Biochemist: A phenylalanine set between two prolines marks this site on the target, a HAD family phosphatase from Ignavibacteriota bacterium.

The target sequence is: MIKAIIFDMDGLLINSEPVWFKAKVNLMKSINLEWTHEDQTSTMGVPTKFWIDYIFNKVNGVLSKEEILHGVTDRMKNLYRNGEIELMPGALDALNIAKQKYKVGLATGSYKELMEIILEVNNWEKYFEVILSSDDLQRGKPFPDIYIEVMKRLNAEPKETVILEDSRDGIRSGVSSGANVIAVPSKEVEVPKEVLNSAAFVIDSLEDFPDILNKLNSK

The starting minibinder, 66 residues long, is: STPEERAFDVRWDLLLGLRERGERDAADRLWQSYPAILATLDGIDDEAEKRRLVEAWAVENRARFG

Folding the sequences together gives this model.
């Protein structure tokens, strides 16, 4: 019987990728350069170091790596504070269903400050008993550390826990924690089939989450 | 990749193999032993030493769970 549900945030509850794109466009525009869809496709879903290095090479000495990092993340903060946060389909319904009967956690790879702004703007803190960001831990996804810590703080066993994830490393993190992973794979960054096959369920959208939750609780 | 990532990837591949073969008890044992190698690596500053330990550990775990 399921007792706890843990949500990822980026790509699962919110459609954050267009905001990252806009932040990078705005940074490049501030130095009279262009950030194209090809640039975004080449850097989407990659580790922070990779897209910083990519931009660093593109700006040819105009910005340092620290200026790139802060330039992009400061723009992200402003965009989120201005309400540029699109919910993924079914996200609000999934949160409402989870809050009714389950212990609920949030486990995000996002920077803590970005996470806090999203929670404040959407008035979402009320949904979560435990909220953790990668900033709170030494190891990020695909290591299971964040999910293990959320389950510990929720006093939930892995076999009684559902994790909702959209990404290769998020799914690997959840599976490695021993919990039941429902994968809602990103349509923009391919998740390898062997990673999807490791999940308990694969669904196209959080709109299908209530049906899968009923299946997990049946029999 | 870092020694920590290498250890994760080795364990991940073993987990997938055990699940594919239906060896659920062995998969549970592999999962339950997960923290030990990472805790050991957290105590070591020398990258070359970390790599040697991970490779020795990988050989042992492939023999045990492969």
């Amino acid at each position: 019987m399921i007792k706890a549900i843990i949500f990822d945030m980026d790509g699962l509850l919110i459609n954050s990728e267009p905001v990252w794109f806009k932040a990078k466009v705005n940074l490049m525009k501030s130095i009279n350069l262009e950030w194209t869809h090809e640039d975004q496709t080449s850097t989407m879903g990659v580790p922070t170091k990779f897209w910083i290095d990519y931009i660093f090479n593109k700006v040819n000495g105009v910005l340092s790596k620290e200026e790139i990092l802060h330039g992009v993340t400061d723009r992200m903060k402003n965009l989120y504070r201005n309400g540029e946060i699109e919910l993924m389909p079914g996200a609000l319904d999934a949160l409402n269903i989870a809050k009714q009967k389950y212990k609920v956690g949030l486990a995000t790879g996002s920077y803590k400050e970005l996470m806090e702004i999203i929670l404040e703007v959407n008035n979402w803190e009320k949904y979560f008993e435990v909220i953790l960001s990668s900033d709170d831990l030494q190891r990020g996804k695909p290591f299971p550390d964040i999910y293990i810590e959320v389950m510990k703080r929720l006093n939930a066993e892995p076999k009684e826990t559902v994790i909702l994830e959209d990404s290769r490393d998020g799914i690997r993190s959840g599976v490695s924690s021993g919990a039941n992973v429902i994968a809602v794979p990103s349509k923009e960054v391919e998740v390898p089939k062997e990673v999807l096959n490791s999940a308990a369920f694969v669904i196209d959208s959080l709109e299908d989450f209530p049906d899968i939750l009923n299946k997990l609780n049946s029999k | 990749s870092t020694p920590e990532e290498r250890a994760f990837d080795v364990r991940w591949d073993l987990l997938l193999g055990l699940r594919e073969r239906g060896e659920r008890d062995a998969a549970d044992r592999l999962w339950q032993s997960y923290p030990a190698i990472l805790a050991t690596l957290d105590g070591i500053d020398d990258e070359a030493e970390k790599r040697r330990l991970v490779e020795a550990w990988a050989v042992e775990n492939r023999a045990r769970f492969g």

How do they meet?

Structural biologist: Every structure and binding effect here is computed, not measured. That phenylalanine is target F143, in a loop. Binder helix 1 lays E4, E5 and F8 against it, and W12 against target R172, V175, V195 and S198. Helix 2 meets target R139, F143, P144, S176 and G178. Each trial makes one replacement in the template, the best design so far.

Biochemist: Does W to R at position 31 enhance affinity over the starting template?

Structural biologist: No, predicted affinity is diminished. Binder W31, in helix 2, rests on target S176 and G178. With arginine there is no reliable docked arrangement, so this design may depend on the broad indole ring.

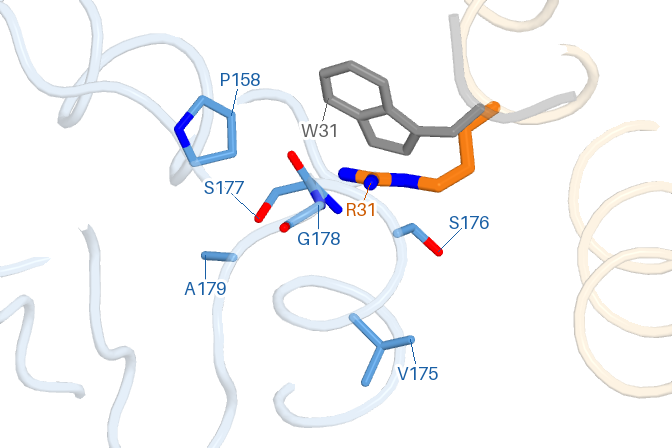
W to R at position 31, overlaid on the earlier pose near target V175 to A179, with the old side chain gray, the new one orange and target residues blue. Here and below, any dashes link polar atoms that lie close in one sampled model; the text counts only contacts that most of the models share.

Biochemist: How does E to F at position 5 compare with the template?

Structural biologist: It falls short in the prediction. Binder E5, in helix 1, lies against target F143. Pairing two aromatic rings sounds attractive, but the variant finds no dependable placement on the target.

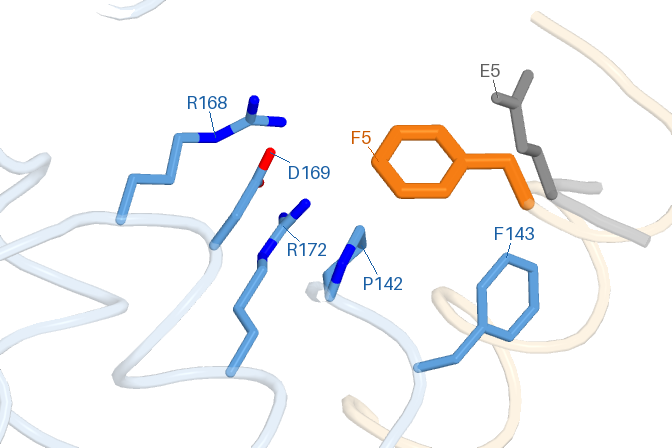
E to F at position 5, with target P142, F143 and R172.

Biochemist: Describe the binding with D to M at position 42.

Structural biologist: It is predicted to be weaker. Binder D42, in helix 2, forms a salt bridge with target R139. Methionine cannot supply that charge, which may be why the docking becomes uncertain.

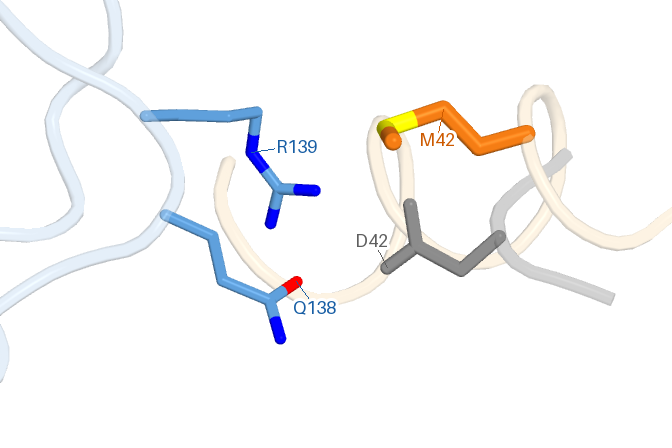
D to M at position 42, overlaid on the earlier pose beside target Q138 and R139.

Biochemist: Is complex formation favored or disfavored by R to F at position 11?

Structural biologist: Favored, by prediction. Binder R11, in helix 1, has no lasting contact with the target, whereas phenylalanine settles against target S176. The ring probably covers surface that the flexible, charged arginine leaves open. F11 joins the template.

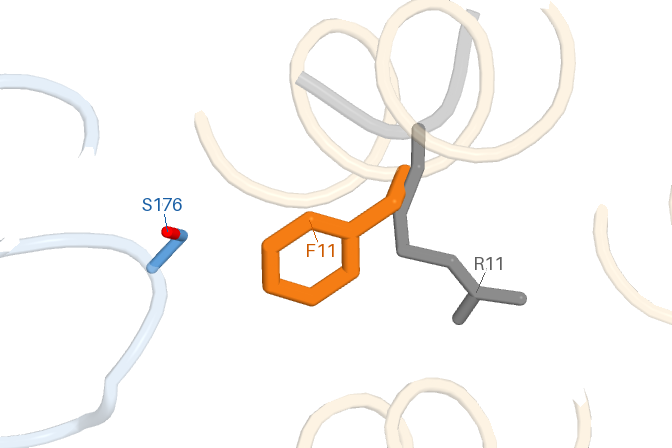
R to F at position 11, with target S176.

Biochemist: With E to L at position 5, does it bind less well than the template?

Structural biologist: Yes, it is expected to bind less well. Glutamate touches target F143, while the leucine variant has no trustworthy pose. Two hydrophobic replacements now fare worse here, suggesting that the charge or polarity of E5 matters.

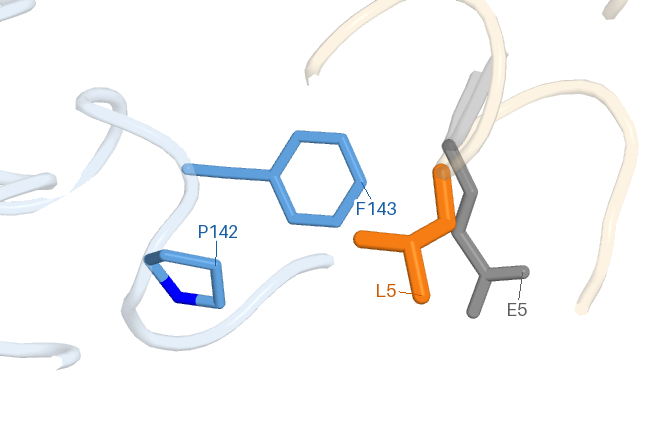
E to L at position 5, with target P142 and F143.

Biochemist: Does L to V at position 16 enhance affinity?

Structural biologist: No, predicted affinity is comparable. Binder L16, in helix 1, only grazes target E194 and S198, so the shorter valine gives up little by falling out of contact. The template keeps leucine.

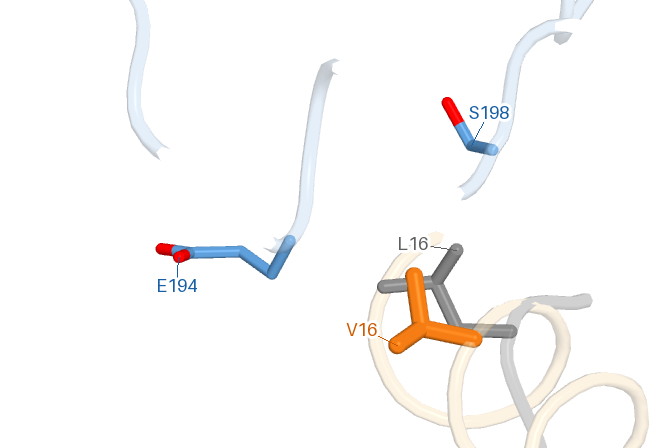
L to V at position 16, with target E194 and S198.

Biochemist: How does Y to L at position 34 compare?

Structural biologist: It outperforms the template by a wide predicted margin. Both side chains sit against target P144 from helix 2, and binder L38 picks up a contact with target F143 that the template lacks. Leucine may let the helix seat better on this nonpolar loop, though the contacts hardly explain so large a gain. L34 is carried forward.

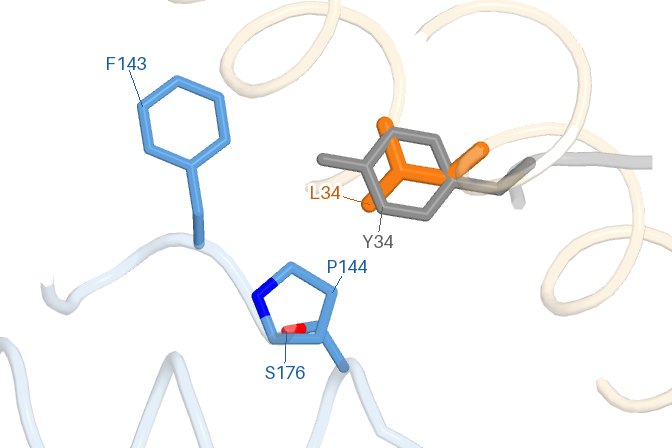
Y to L at position 34, with target F143, P144 and S176.

Biochemist: Describe the binding when W to R at position 31 is made in this template.

Structural biologist: It is predicted to be tighter. Tryptophan here leans only on target G178, and arginine keeps that contact, so the contacts leave the gain unexplained. The same replacement hurts the starting design; F11 and L34 have arrived since, and either or both may account for the reversal. R31 enters the template.

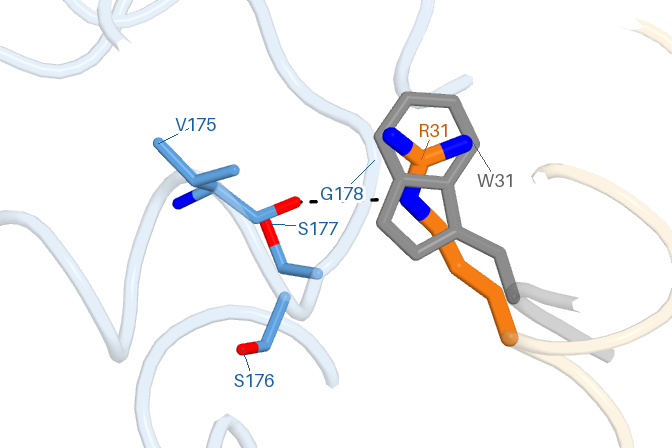
W to R at position 31, with target V175, S176, S177 and G178.

Biochemist: Is complex formation favored by L to K at position 34?

Structural biologist: It is strongly disfavored in the prediction. Leucine covers target P144, and with lysine no convincing complex emerges. A charged amine is probably costly to bury against a proline ring.

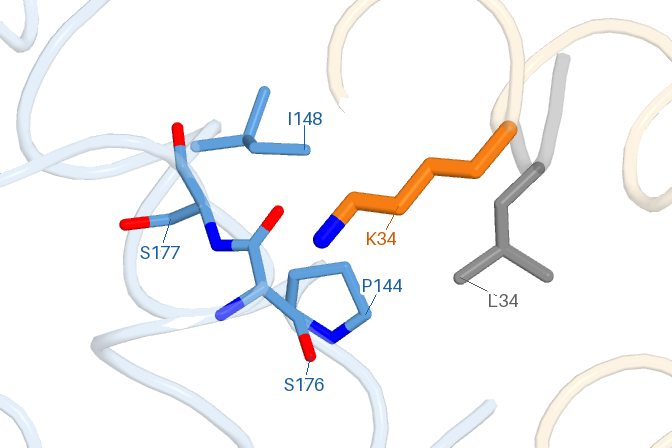
L to K at position 34, overlaid on the earlier pose near target P144, I148, S176 and S177.

Biochemist: With P to Y at position 35, does it bind less well?

Structural biologist: No, it is predicted to bind far better. Binder P35, in helix 2, just brushes target I148. Tyrosine lies against both P144 and I148 and hydrogen bonds to the backbone of target S176 and S177. It seems to suit a spot where nonpolar side chains adjoin accessible backbone, offering a ring to one and a hydroxyl to the other. Y35 goes into the template.

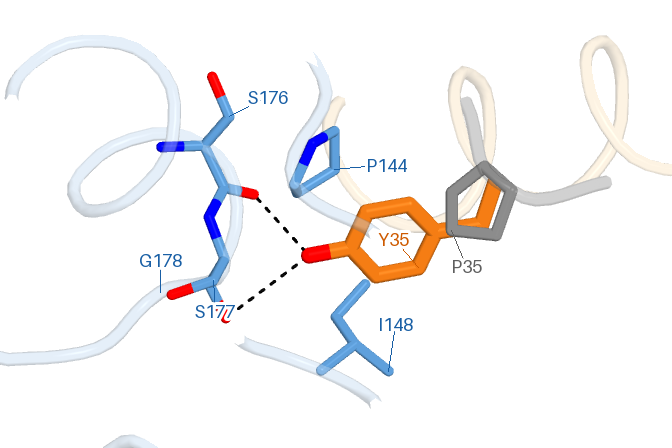
P to Y at position 35, with target P144, I148, S176 and S177.

Biochemist: Does L to H at position 16 enhance affinity?

Structural biologist: No, predicted affinity is sharply diminished. In this template binder L16 rests on target E194, and histidine holds no stable contact. Binder E4 and E5 also leave target F143, and R19 shifts its packing from target S198 to V175. New polar links, binder D9 to target R172 and binder W12 to target E194, do not compensate. Since valine is tolerated in an earlier template, the trouble may be a polar ring unsettling helix 1.

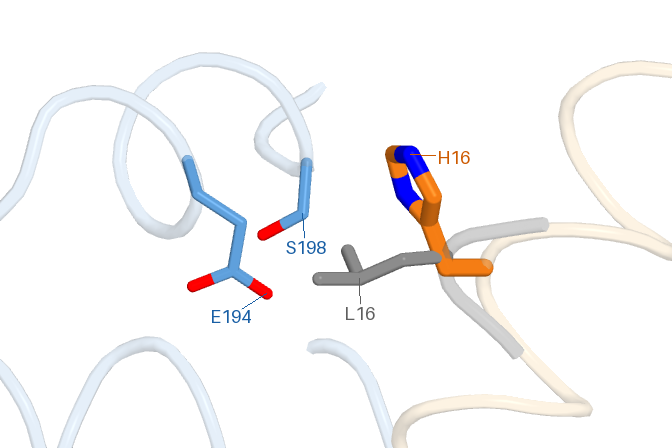
L to H at position 16, with target E194 and S198.

Biochemist: How does L to R at position 34 compare?

Structural biologist: It falls far short of the template in predicted affinity. Leucine's contact with target P144 gives way to an uncertain pose, as with lysine. Positive charge appears unwelcome against this proline.

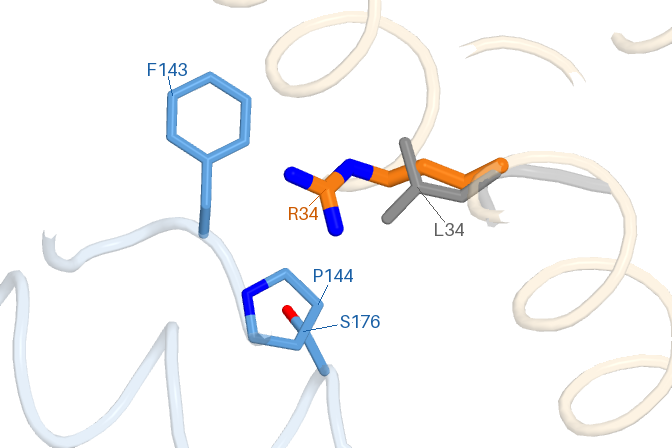
L to R at position 34, overlaid on the earlier pose near target F143, P144 and S176.

Biochemist: Describe the binding with L to F at position 34.

Structural biologist: It is predicted to bind about as the template does. Phenylalanine keeps target P144 and also reaches F143, with no clear benefit. An aromatic ring therefore fits, hinting that the earlier tyrosine's drawback is its hydroxyl, although the surrounding binder residues differ. L34 stays.

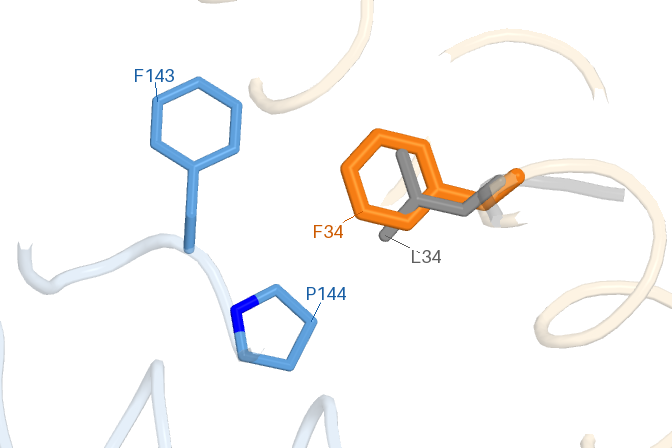
L to F at position 34, with target F143 and P144.

Biochemist: Is complex formation favored by F to W at position 11?

Structural biologist: Disfavored, as modelled. Either ring contacts target S176, but with tryptophan binder L34 loses target P144 and binder R31 loses a hydrogen bond that the template makes to the backbone of target V175. Binder D9, W12 and R31 gain contacts with target R172, V195 and S176, respectively. The larger ring may nudge helix 2 out of place.

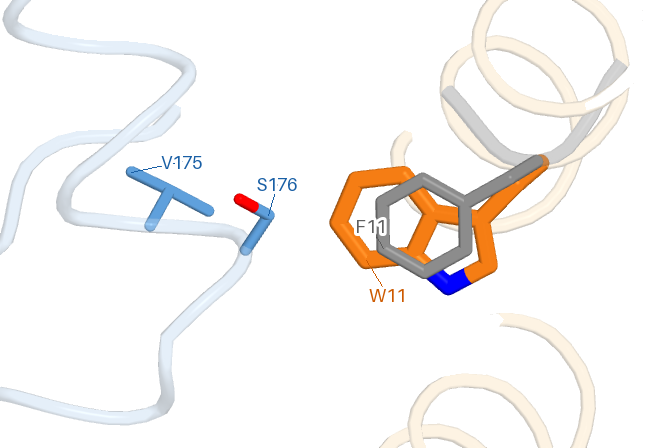
F to W at position 11, with target V175 and S176.

Biochemist: With F to N at position 8, does it bind less well?

Structural biologist: Yes, less well by prediction. Binder F8, in helix 1, spans target P142, F143, R172 and S176, while asparagine reaches only F143. Among other shifts, binder Y35 loses its hydrogen bond to target S177 and binder L16 leaves target E194. A small polar amide probably cannot fill the space between the target's loop and helix.

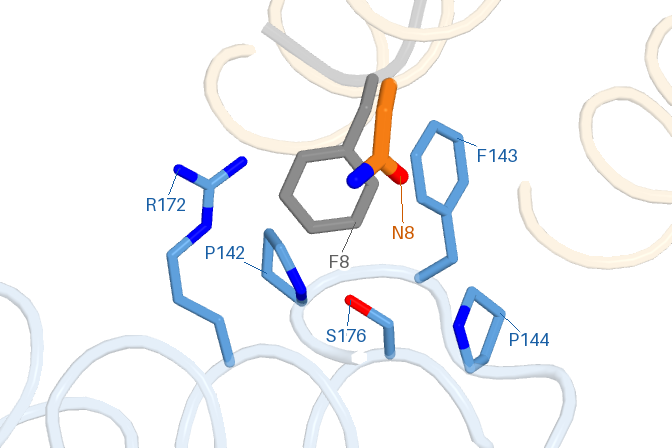
F to N at position 8, with target P142, F143, R172 and S176.

Biochemist: Does E to R at position 4 enhance affinity?

Structural biologist: No, computed affinity is diminished. Binder E4, early in helix 1, lies against target F143, whereas arginine puts a positive charge near target R139. Repulsion is a plausible cause. Binder E5 also loses F143 and binder R31 its bond to target V175, and new contacts from binder D9, W12 and L15 do not make up the difference.

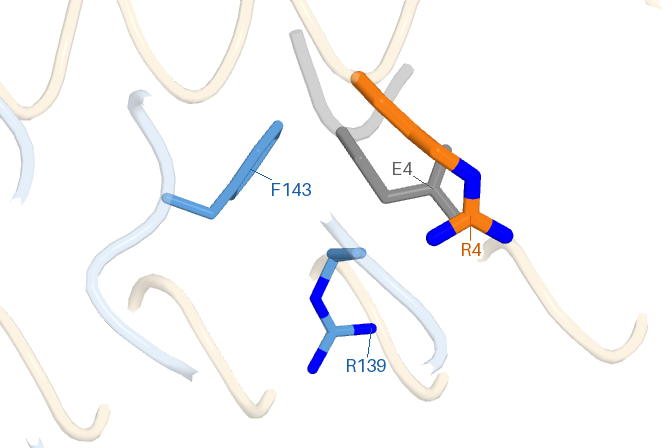
E to R at position 4, with target R139 and F143.

Biochemist: How does L to V at position 15 compare?

Structural biologist: It falls far short in the prediction. Binder L15, in helix 1, only skims target V175, and valine makes no persistent contact. Binder R31 lets go of target V175 and G178 and moves to S177, while binder R19 trades packing on target S198 for V175. So faint a direct contact hardly explains the drop. Leucine may brace its neighbors, and beta-branched valine is also less suited to a helix.

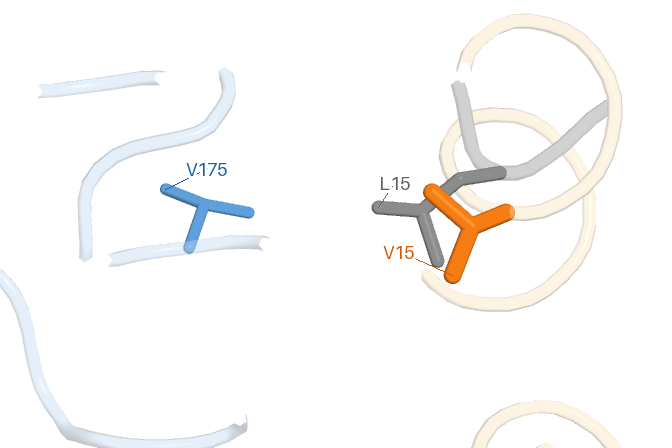
L to V at position 15, with target V175.

Biochemist: Which design is best overall?

Structural biologist: The template carrying F11, R31, L34 and Y35. It is predicted to bind far better than the starting design, with a confidently modelled interface.

Its sequence is: STPEERAFDVFWDLLLGLRERGERDAADRLRQSLYAILATLDGIDDEAEKRRLVEAWAVENRARFG

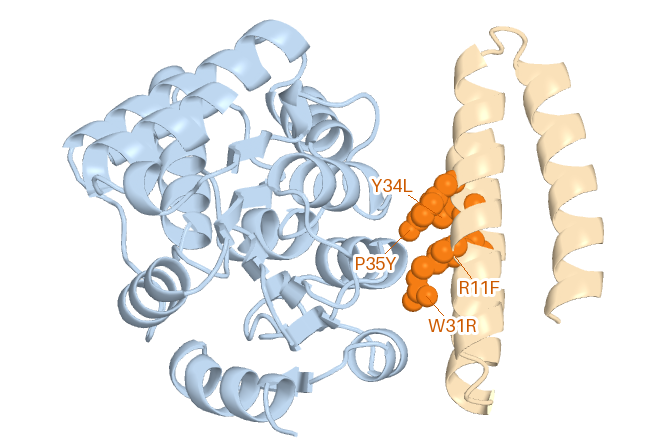
The whole final complex, with the target pale blue, the binder pale orange and side chains that differ from the start as orange spheres.

Biochemist: What does this target want from a binder?

Structural biologist: The predictions favor nonpolar cover over the target's P142 to P144 loop and the neighboring S176. That means phenylalanine at binder positions 8 and 11, leucine or phenylalanine at 34, and tyrosine at 35, where it can also hydrogen bond to backbone. Binder W12, R19 and L38 contribute contacts too, though no trial tests them.

Around that core they favor acidic residues at binder positions 4, 5 and 42, near target F143 and R139, leucine at 15, and an aliphatic side chain at 16. Arginine at 31 is preferred only in the later setting, with F11 and L34 present.

They disfavor positive charge at 4 or 34, hydrophobic replacements at 5 or 42, asparagine at 8, tryptophan at 11, valine at 15 and histidine at 16. An added contact is not enough in itself: the salt bridge from binder D9 to target R172 reappears in several variants predicted to bind more weakly.